Scientist: The site on the ATP synthase epsilon chain mixes greasy patches with charged side chains, spread over strands, loops and a helix. How does a small helical binder cover the one while satisfying the other?

Target: MKLSIVTPKGLSFEGEVDHIVVDGDNGQLAILKNHIPIVVSIRDGFVKHVIDNEELFHVIYGGLLEFNDNVVTVIAQETVAGKTLEDAKKSLEEIRKNQKEANRKFSMDFSEMERDLALNLKKIQASKL

Starting binder: SEEFREEFRRFLAGASEEDVKEIIRQLREYFAIFVRNDDEEDLEKIIELFRMAYERLARIKAGQ

Modelled complex:
Amino acid sequence: MKLSIVTPKGLSFEGEVDHIVVDGDNGQLAILKNHIPIVVSIRDGFVKHVIDNEELFHVIYGGLLEFNDNVVTVIAQETVAGKTLEDAKKSLEEIRKNQKEANRKFSMDFSEMERDLALNLKKIQASKL
Amino acid sequence: SEEFREEFRRFLAGASEEDVKEIIRQLREYFAIFVRNDDEEDLEKIIELFRMAYERLARIKAGQ
């Protein structure tokens, strides 16, 4: 199955994996090929996999994992890869300390999103008629 | 709001796989915005919309 990890800066990782372990908000879950479609929230956790009998950890901040059609997609605000969890976490903590210096380019409140999405639902339904 | 969640639920009940995938794509764009706001309540709300959409995908694949 394919693993893709994407941030606002672009594609952070892409590769073929046999399975993953995700440490998400509600605990750890293993995902293998042909798993049912799911989503897992990862506010502060990791995704790990094995390549050539070596573990690789992707520490995730502000993220979401999606699985469908044998594709794992992780969207995250920040991510760091490492062979050990401790090294990746240390690097991520330094990145998070610098985040308040970043200016947001786009801002939206939740009510605006709901109005936009409701319009899009109606457009999708109308296109089928 | 609860009215929107009910509208979203009704949409998903009749949605095709292609419709659900398109809504998930739009939810990803919104998620990227809201994660930067660092508002835990709004993040929980959008994550719940993702869960509803993925539950529908799972039901579609099960033939329901």

Colleague: It lays its first helix along the target's helix, while its other two reach across to the strands. All structures and binding effects here are computed, not measured in a laboratory.

Scientist: Does I47F, in the binder's third helix, make it stickier?

Colleague: No, it is predicted to be about equally sticky. The ring trades isoleucine's contact with target Ser41 for target Gly62, Gly63 and Leu64, apparently an even exchange. The starting design stays.

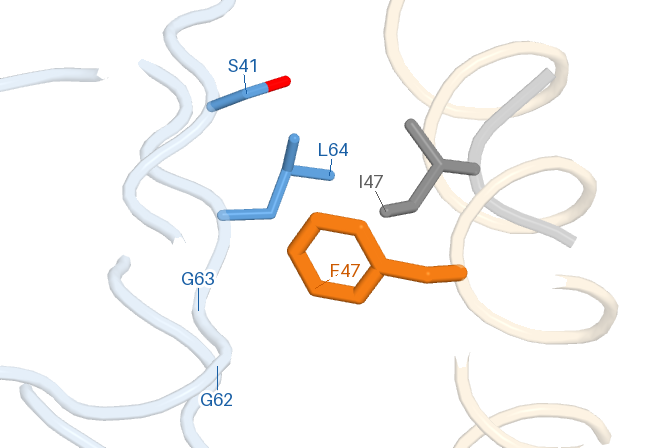
I47F with target Ser41, Gly62, Gly63 and Leu64, showing the old side chain in gray, the new in orange and target residues in blue. Here and below, any dashes link polar atoms that lie close in one sampled model; the description keeps to bonds found in a majority of the models.

Scientist: Can a design with S1N, R28W and V35L out-bind the start?

Colleague: No, it is predicted to fall short, and its placement is too uncertain to describe new contacts. Binder Arg28 originally pairs with target Glu66, a salt bridge tryptophan cannot make, but any of the substitutions could be responsible.

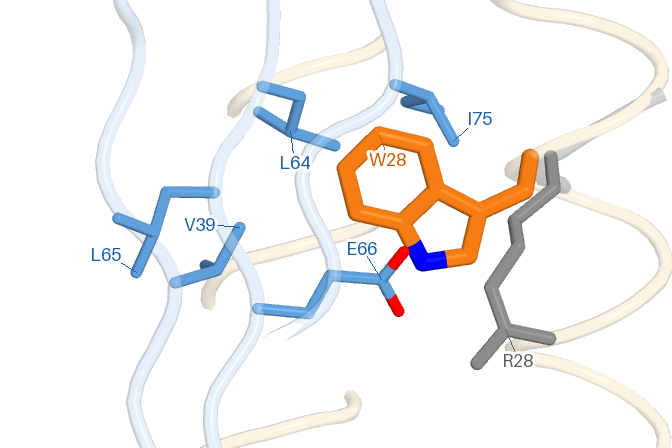
R28W, laid onto the earlier design's pose, with target Leu64, Glu66 and Ile75.

Scientist: How's binding affected by R36I, N37Q and D42Y?

Colleague: Positively, in the prediction. At the end of the binder's second helix, Ile36 meets target Pro8 where arginine hardly engaged, and Gln37 preserves the hydrogen bond to the backbone of target Met108. In the third, Tyr42 keeps aspartate's contact with target Phe110 and adds target Asp109. Extra nonpolar contact may explain the gain, though credit is shared. This becomes the best design so far.

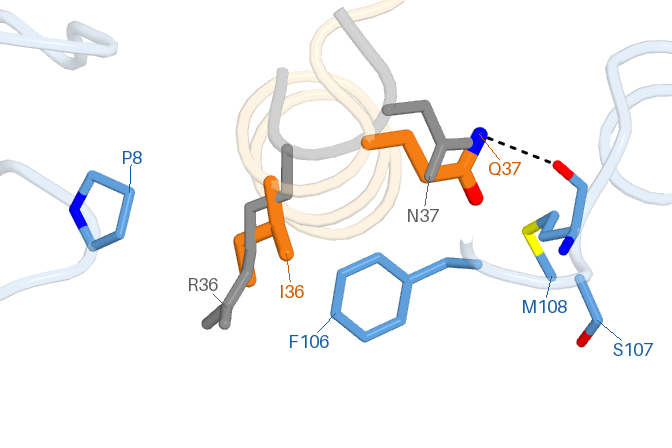
N37Q and R36I, with the old binder laid onto the new pose, near target Pro8, Phe106 and Met108.

Scientist: Does adding L43M make it stickier?

Colleague: Yes, much stickier by prediction. Early in the binder's third helix, leucine only grazes target Gln77, whereas methionine settles against both it and target Gly62. The longer, flexible side chain probably reaches a surface that branched leucine cannot. Met43 is carried forward.

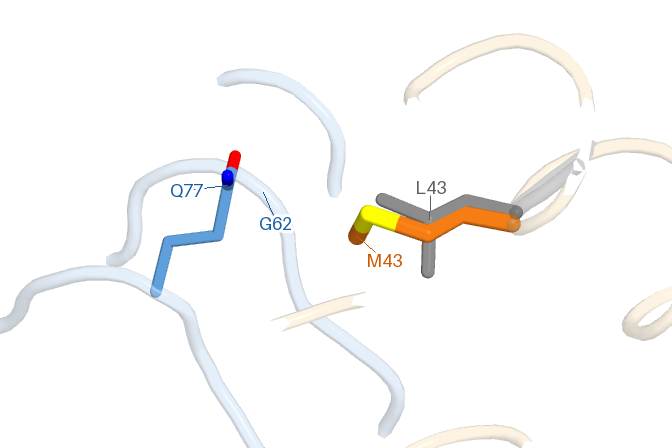
L43M with target Gly62 and Gln77.

Scientist: Can the F8L and F50N design out-bind that one?

Colleague: No, its modelled binding is weaker. In the binder's first helix, Leu8 keeps target Leu121 but loses Leu117. In the third, Asn50 keeps target Val39 but loses Leu64 and Glu66. Both give up hydrophobic coverage, and this design cannot separate their costs.

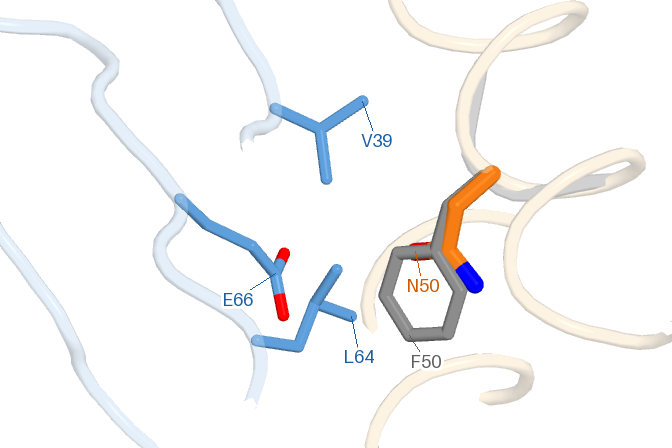
F50N with target Val39, Leu64 and Glu66.

Scientist: How's binding affected by Q26R, R28N and E40A?

Colleague: Very negatively, the prediction says, and no reliable placement emerges. In the best design so far, binder Gln26 hydrogen-bonds to target Asn120, Arg28 pairs with target Glu66, and Glu40 hydrogen-bonds to target Tyr61. Disturbing these polar anchors together may be too much.

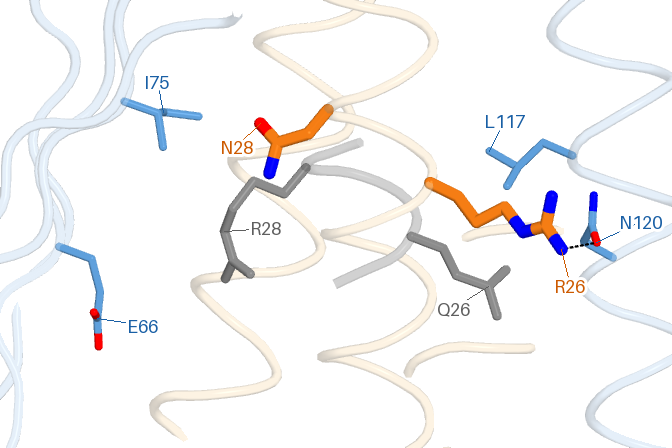
Q26R and R28N with target Glu66, Ile75, Leu117 and Asn120.

Scientist: Does D19E make the binder stickier?

Colleague: No, expected binding is about equal. Near the start of the binder's second helix, either acid touches target Ile124 and pairs with target Lys128, so the extra length seems immaterial.

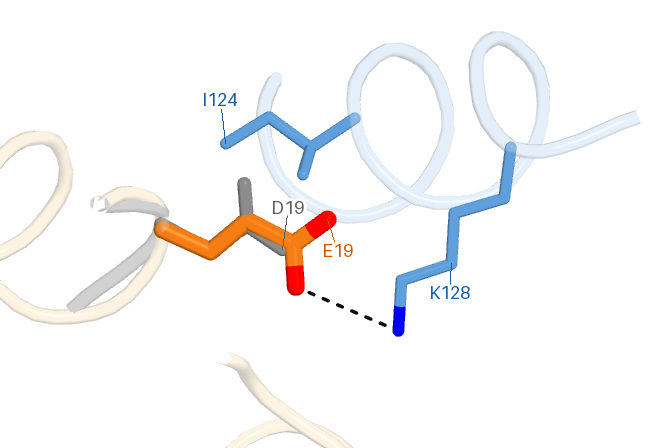
D19E with target Ile124 and Lys128.

Scientist: Can Y30E, E40I and M43A together beat the best design so far?

Colleague: No, they are predicted to fall far short. Binder Glu30 loses the ring's contact with target Met108 and brings negative charge near target Asp116. Binder Ile40 cannot hydrogen-bond to target Tyr61, and Ala43 gives up methionine's contacts. Repulsion and lost packing probably both contribute.

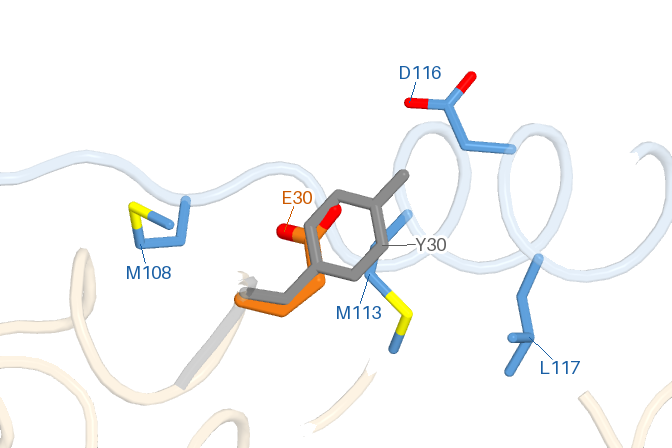
Y30E with target Met108, Met113 and Asp116.

Scientist: How's binding affected by D38G and L49Y?

Colleague: Positively, according to the prediction. In the binder's loop, Gly38 surrenders a hydrogen bond to target Gln77. In its third helix, where Leu49 only brushed target Met113, tyrosine rests against target Phe110 and hydrogen-bonds to Glu114. A ring with a polar tip plausibly suits that mixed surface, though glycine's loop flexibility could also matter. Both join the best design so far.

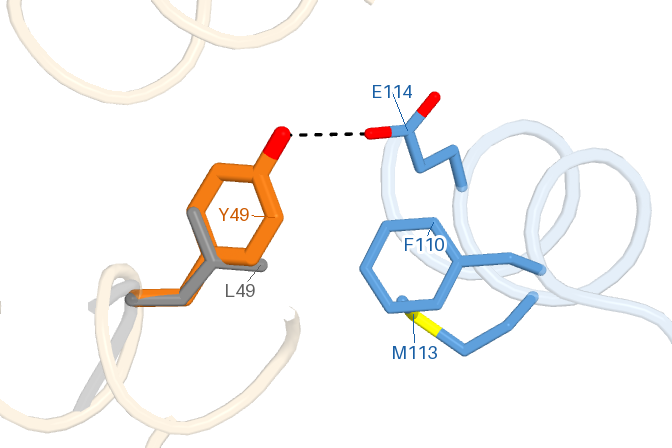
L49Y with target Phe110, Met113 and Glu114.

Scientist: Does E44Q make that design stickier?

Colleague: No, predicted binding hardly moves. The binder's salt bridge to target Arg43 becomes a hydrogen bond with some packing, which seems to serve equally well. Glu44 stays.

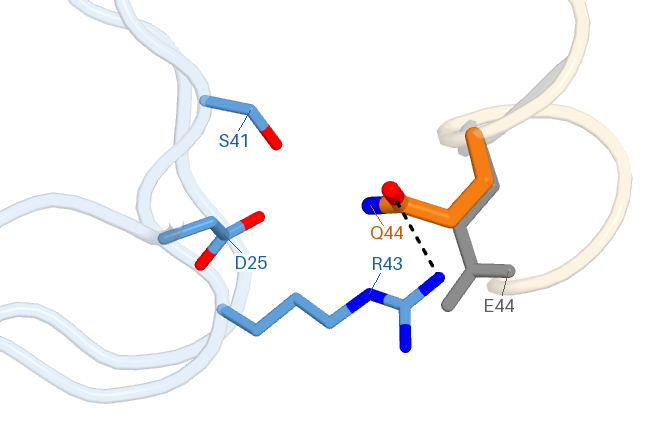
E44Q with target Ser41 and Arg43.

Scientist: Can E44R with F50V out-bind the best design so far?

Colleague: No, the prediction is a tie. Binder Arg44 loses the bridge to target Arg43 and finds no lasting partner, suggesting that pair is dispensable. Binder Val50 loses target Glu66 but keeps Val39 and Leu64, so a smaller hydrophobic residue may suffice.

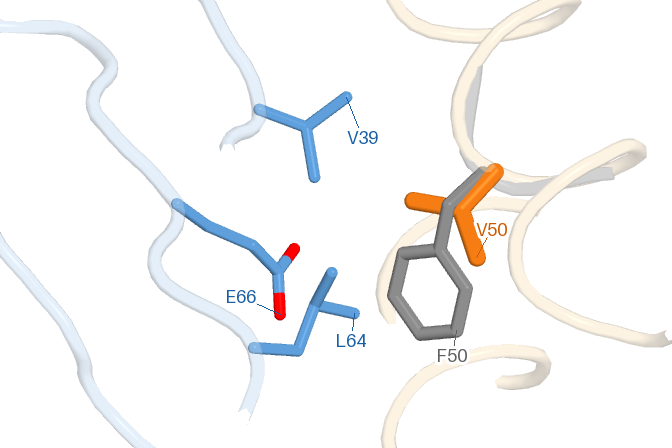
F50V with target Val39, Leu64 and Glu66.

Scientist: How's binding affected by R28H and K45A?

Colleague: Predicted binding drops sharply. Binder His28 still touches target Ile75, but offers target Glu66 a hydrogen bond in place of a salt bridge. Binder Ala45 touches target Phe110, as lysine did. The lost charge pair is the likelier cause, though it isn't isolated.

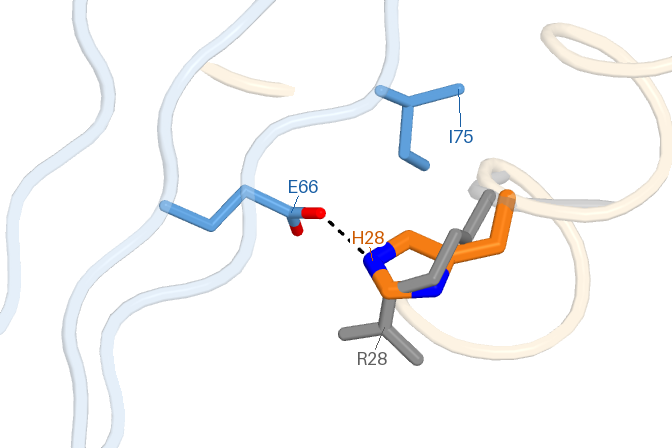
R28H with target Glu66 and Ile75.

Scientist: Do E22Q and I46M make the binder stickier?

Colleague: No, it is modelled as about equally sticky. Binder Gln22 moves closer to target Ile124, while Met46 covers target Phe110 and Met113 just as isoleucine does. One sizeable hydrophobic side chain seems to stand in for another.

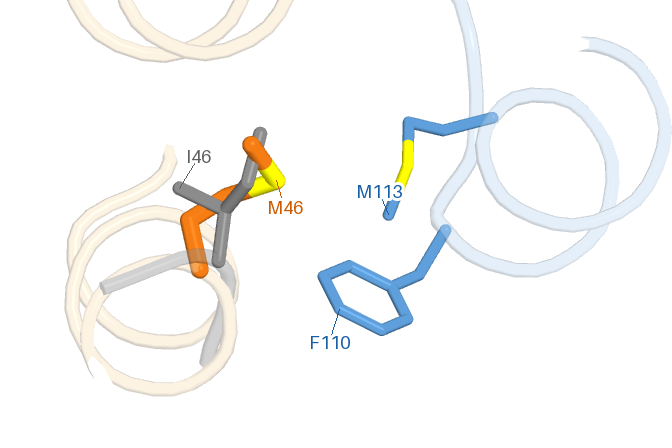
I46M with target Phe110 and Met113.

Scientist: Can the I23L and Y54F design out-bind the best so far?

Colleague: No, it falls short in the prediction. Binder Leu23 shifts from target Leu121 and Ile124 to Leu117. Binder Phe54 keeps tyrosine's contacts with target Pro37, Ile38, Val39 and Glu66, but lacks the hydroxyl that hydrogen-bonds to Glu66. Either the altered shape or the missing bond could account for it.

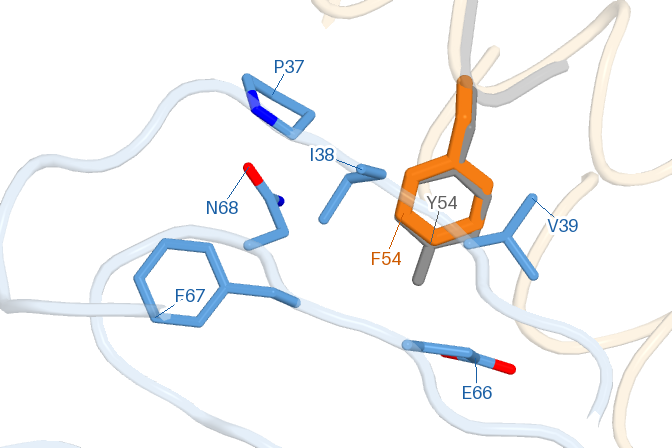
Y54F with target Pro37, Ile38, Val39 and Glu66.

Scientist: How's binding affected by F8L alone?

Colleague: It isn't, really, in the prediction. Binder Leu8 again keeps target Leu121 and loses Leu117. That points toward F50N as the earlier problem, perhaps because a polar amide suits target Val39 and Leu64 poorly, although the surrounding design has since changed.

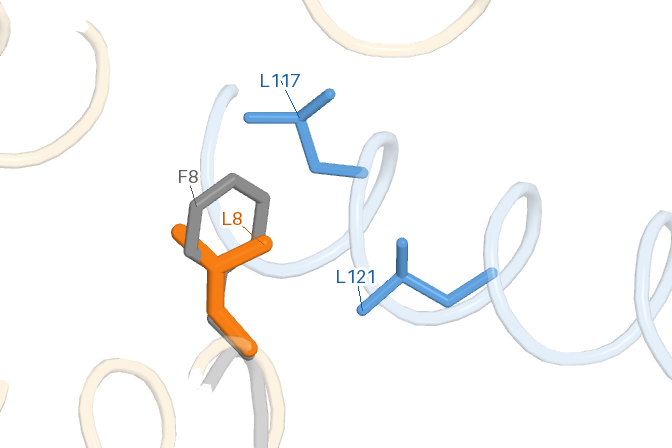
F8L with target Leu117 and Leu121.

Scientist: Do F8Y, Q37S and I47Y make the binder stickier?

Colleague: No, predicted stickiness is about the same. Binder Tyr8 keeps phenylalanine's contacts, and Tyr47 adds target Val39. Binder Ser37 exchanges target Phe106 and the bond to the Met108 backbone for contact with Ser107. These positions may be tolerant, or gains and losses may cancel.

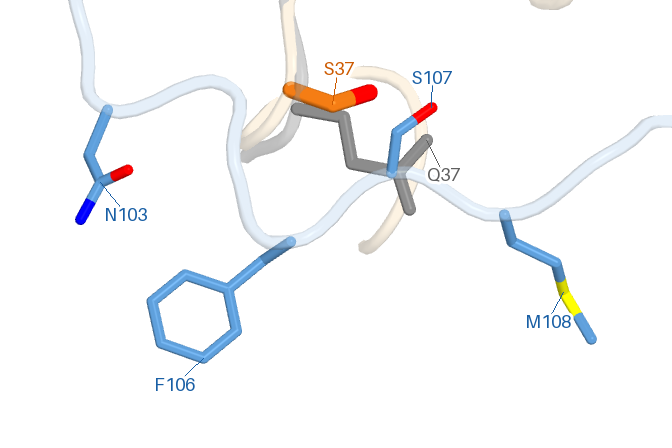
Q37S with target Phe106, Ser107 and Met108.

Scientist: Can the R28K design out-bind the best so far?

Colleague: No, it is predicted to fall far short. Binder Lys28 keeps the salt bridge to target Glu66 but loses target Ile75, and binder Phe50 also loses touch with Glu66. Charge alone is apparently insufficient. Histidine kept the packing and lysine keeps the bridge, but arginine's long arm and flat, charged tip provide both.

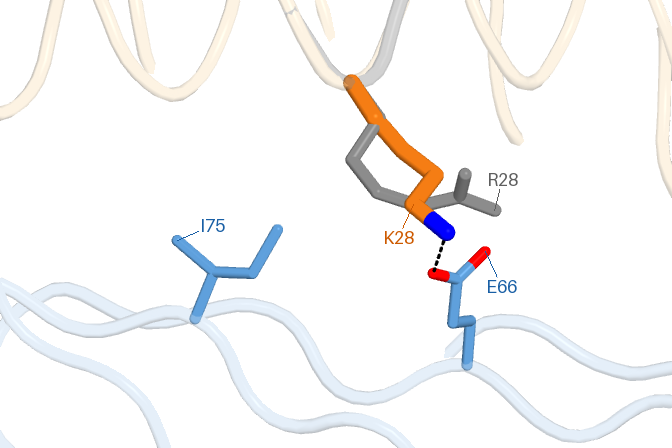
R28K with target Glu66 and Ile75.

Scientist: How's binding affected by F4K, I24H and I46V?

Colleague: Very negatively, as modelled. Binder Lys4 keeps target Glu114 but abandons Leu117, Ala118 and Leu121, which phenylalanine covered. Binder Val46 keeps target Phe110 but loses Met113. Binder His24 gains a hydrogen bond to target Glu66, where isoleucine was marginal. The lost hydrophobic coverage probably outweighs it.

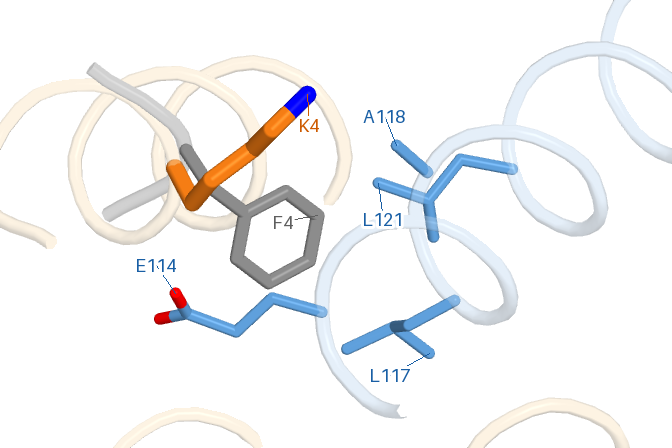
F4K with target Glu114, Leu117, Ala118 and Leu121.

Scientist: Do E7M, Q37H and D39Y make the binder stickier?

Colleague: No, it is expected to bind about equally. Binder Met7 lies against target Ala118 and Leu121, where glutamate scarcely engaged. Binder His37 keeps target Phe106 but drops the backbone hydrogen bond, possibly offsetting that gain. Binder position 39 has no consistent target partner with either residue.

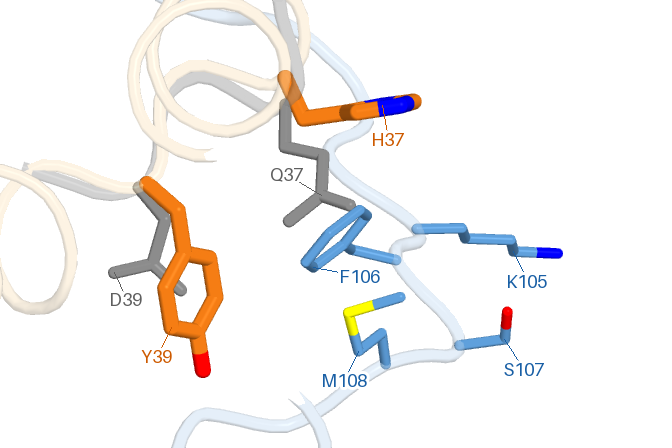
Q37H and D39Y with target Phe106, Ser107 and Met108.

Scientist: Which design is best overall?

Colleague: The one carrying R36I, N37Q, D38G, D42Y, L43M and L49Y. It is predicted to bind far better than the start, with a confidently modelled interface.

Final binder: SEEFREEFRRFLAGASEEDVKEIIRQLREYFAIFVIQGDEEYMEKIIEYFRMAYERLARIKAGQ

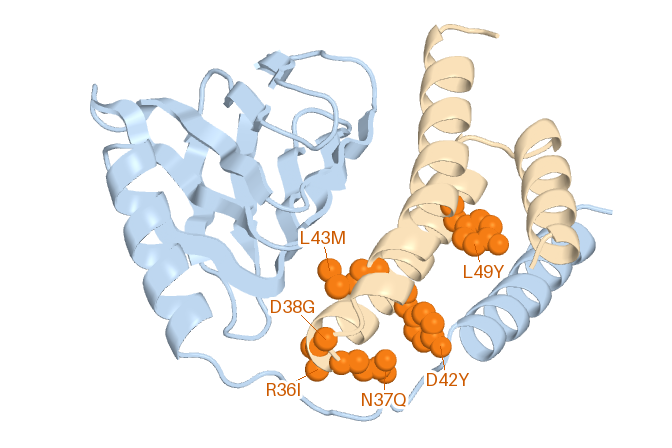
The final complex, with the target pale blue, the binder pale orange and side chains that differ from the start as orange spheres.

Scientist: So what does this target want from a binder?

Colleague: The predictions favor broad hydrophobic coverage with well-fitted polar anchors. Single substitutions make the clearest case for binder Arg28, spanning target Glu66 and Ile75, and binder Met43, against target Gly62 and Gln77.

Combined substitutions suggest the rest. Binder Phe4 and Ile23 cover the target's helix from Leu117 to Ile124. Binder Tyr30, Tyr42 and a sizeable hydrophobic residue at 46 cover the patch of target Met108, Phe110 and Met113, while binder Ile36 meets target Pro8. Binder position 50 seems to need a nonpolar side chain, and tyrosines at 49 and 54 combine packing with hydrogen bonds to target glutamates. Binder positions 8, 19, 37, 44 and 47 appear more forgiving.

The predictions argue against replacing binder Arg28, even with lysine, and, less directly, against placing an acid beside target Asp116 or putting polar side chains on the hydrophobic patches.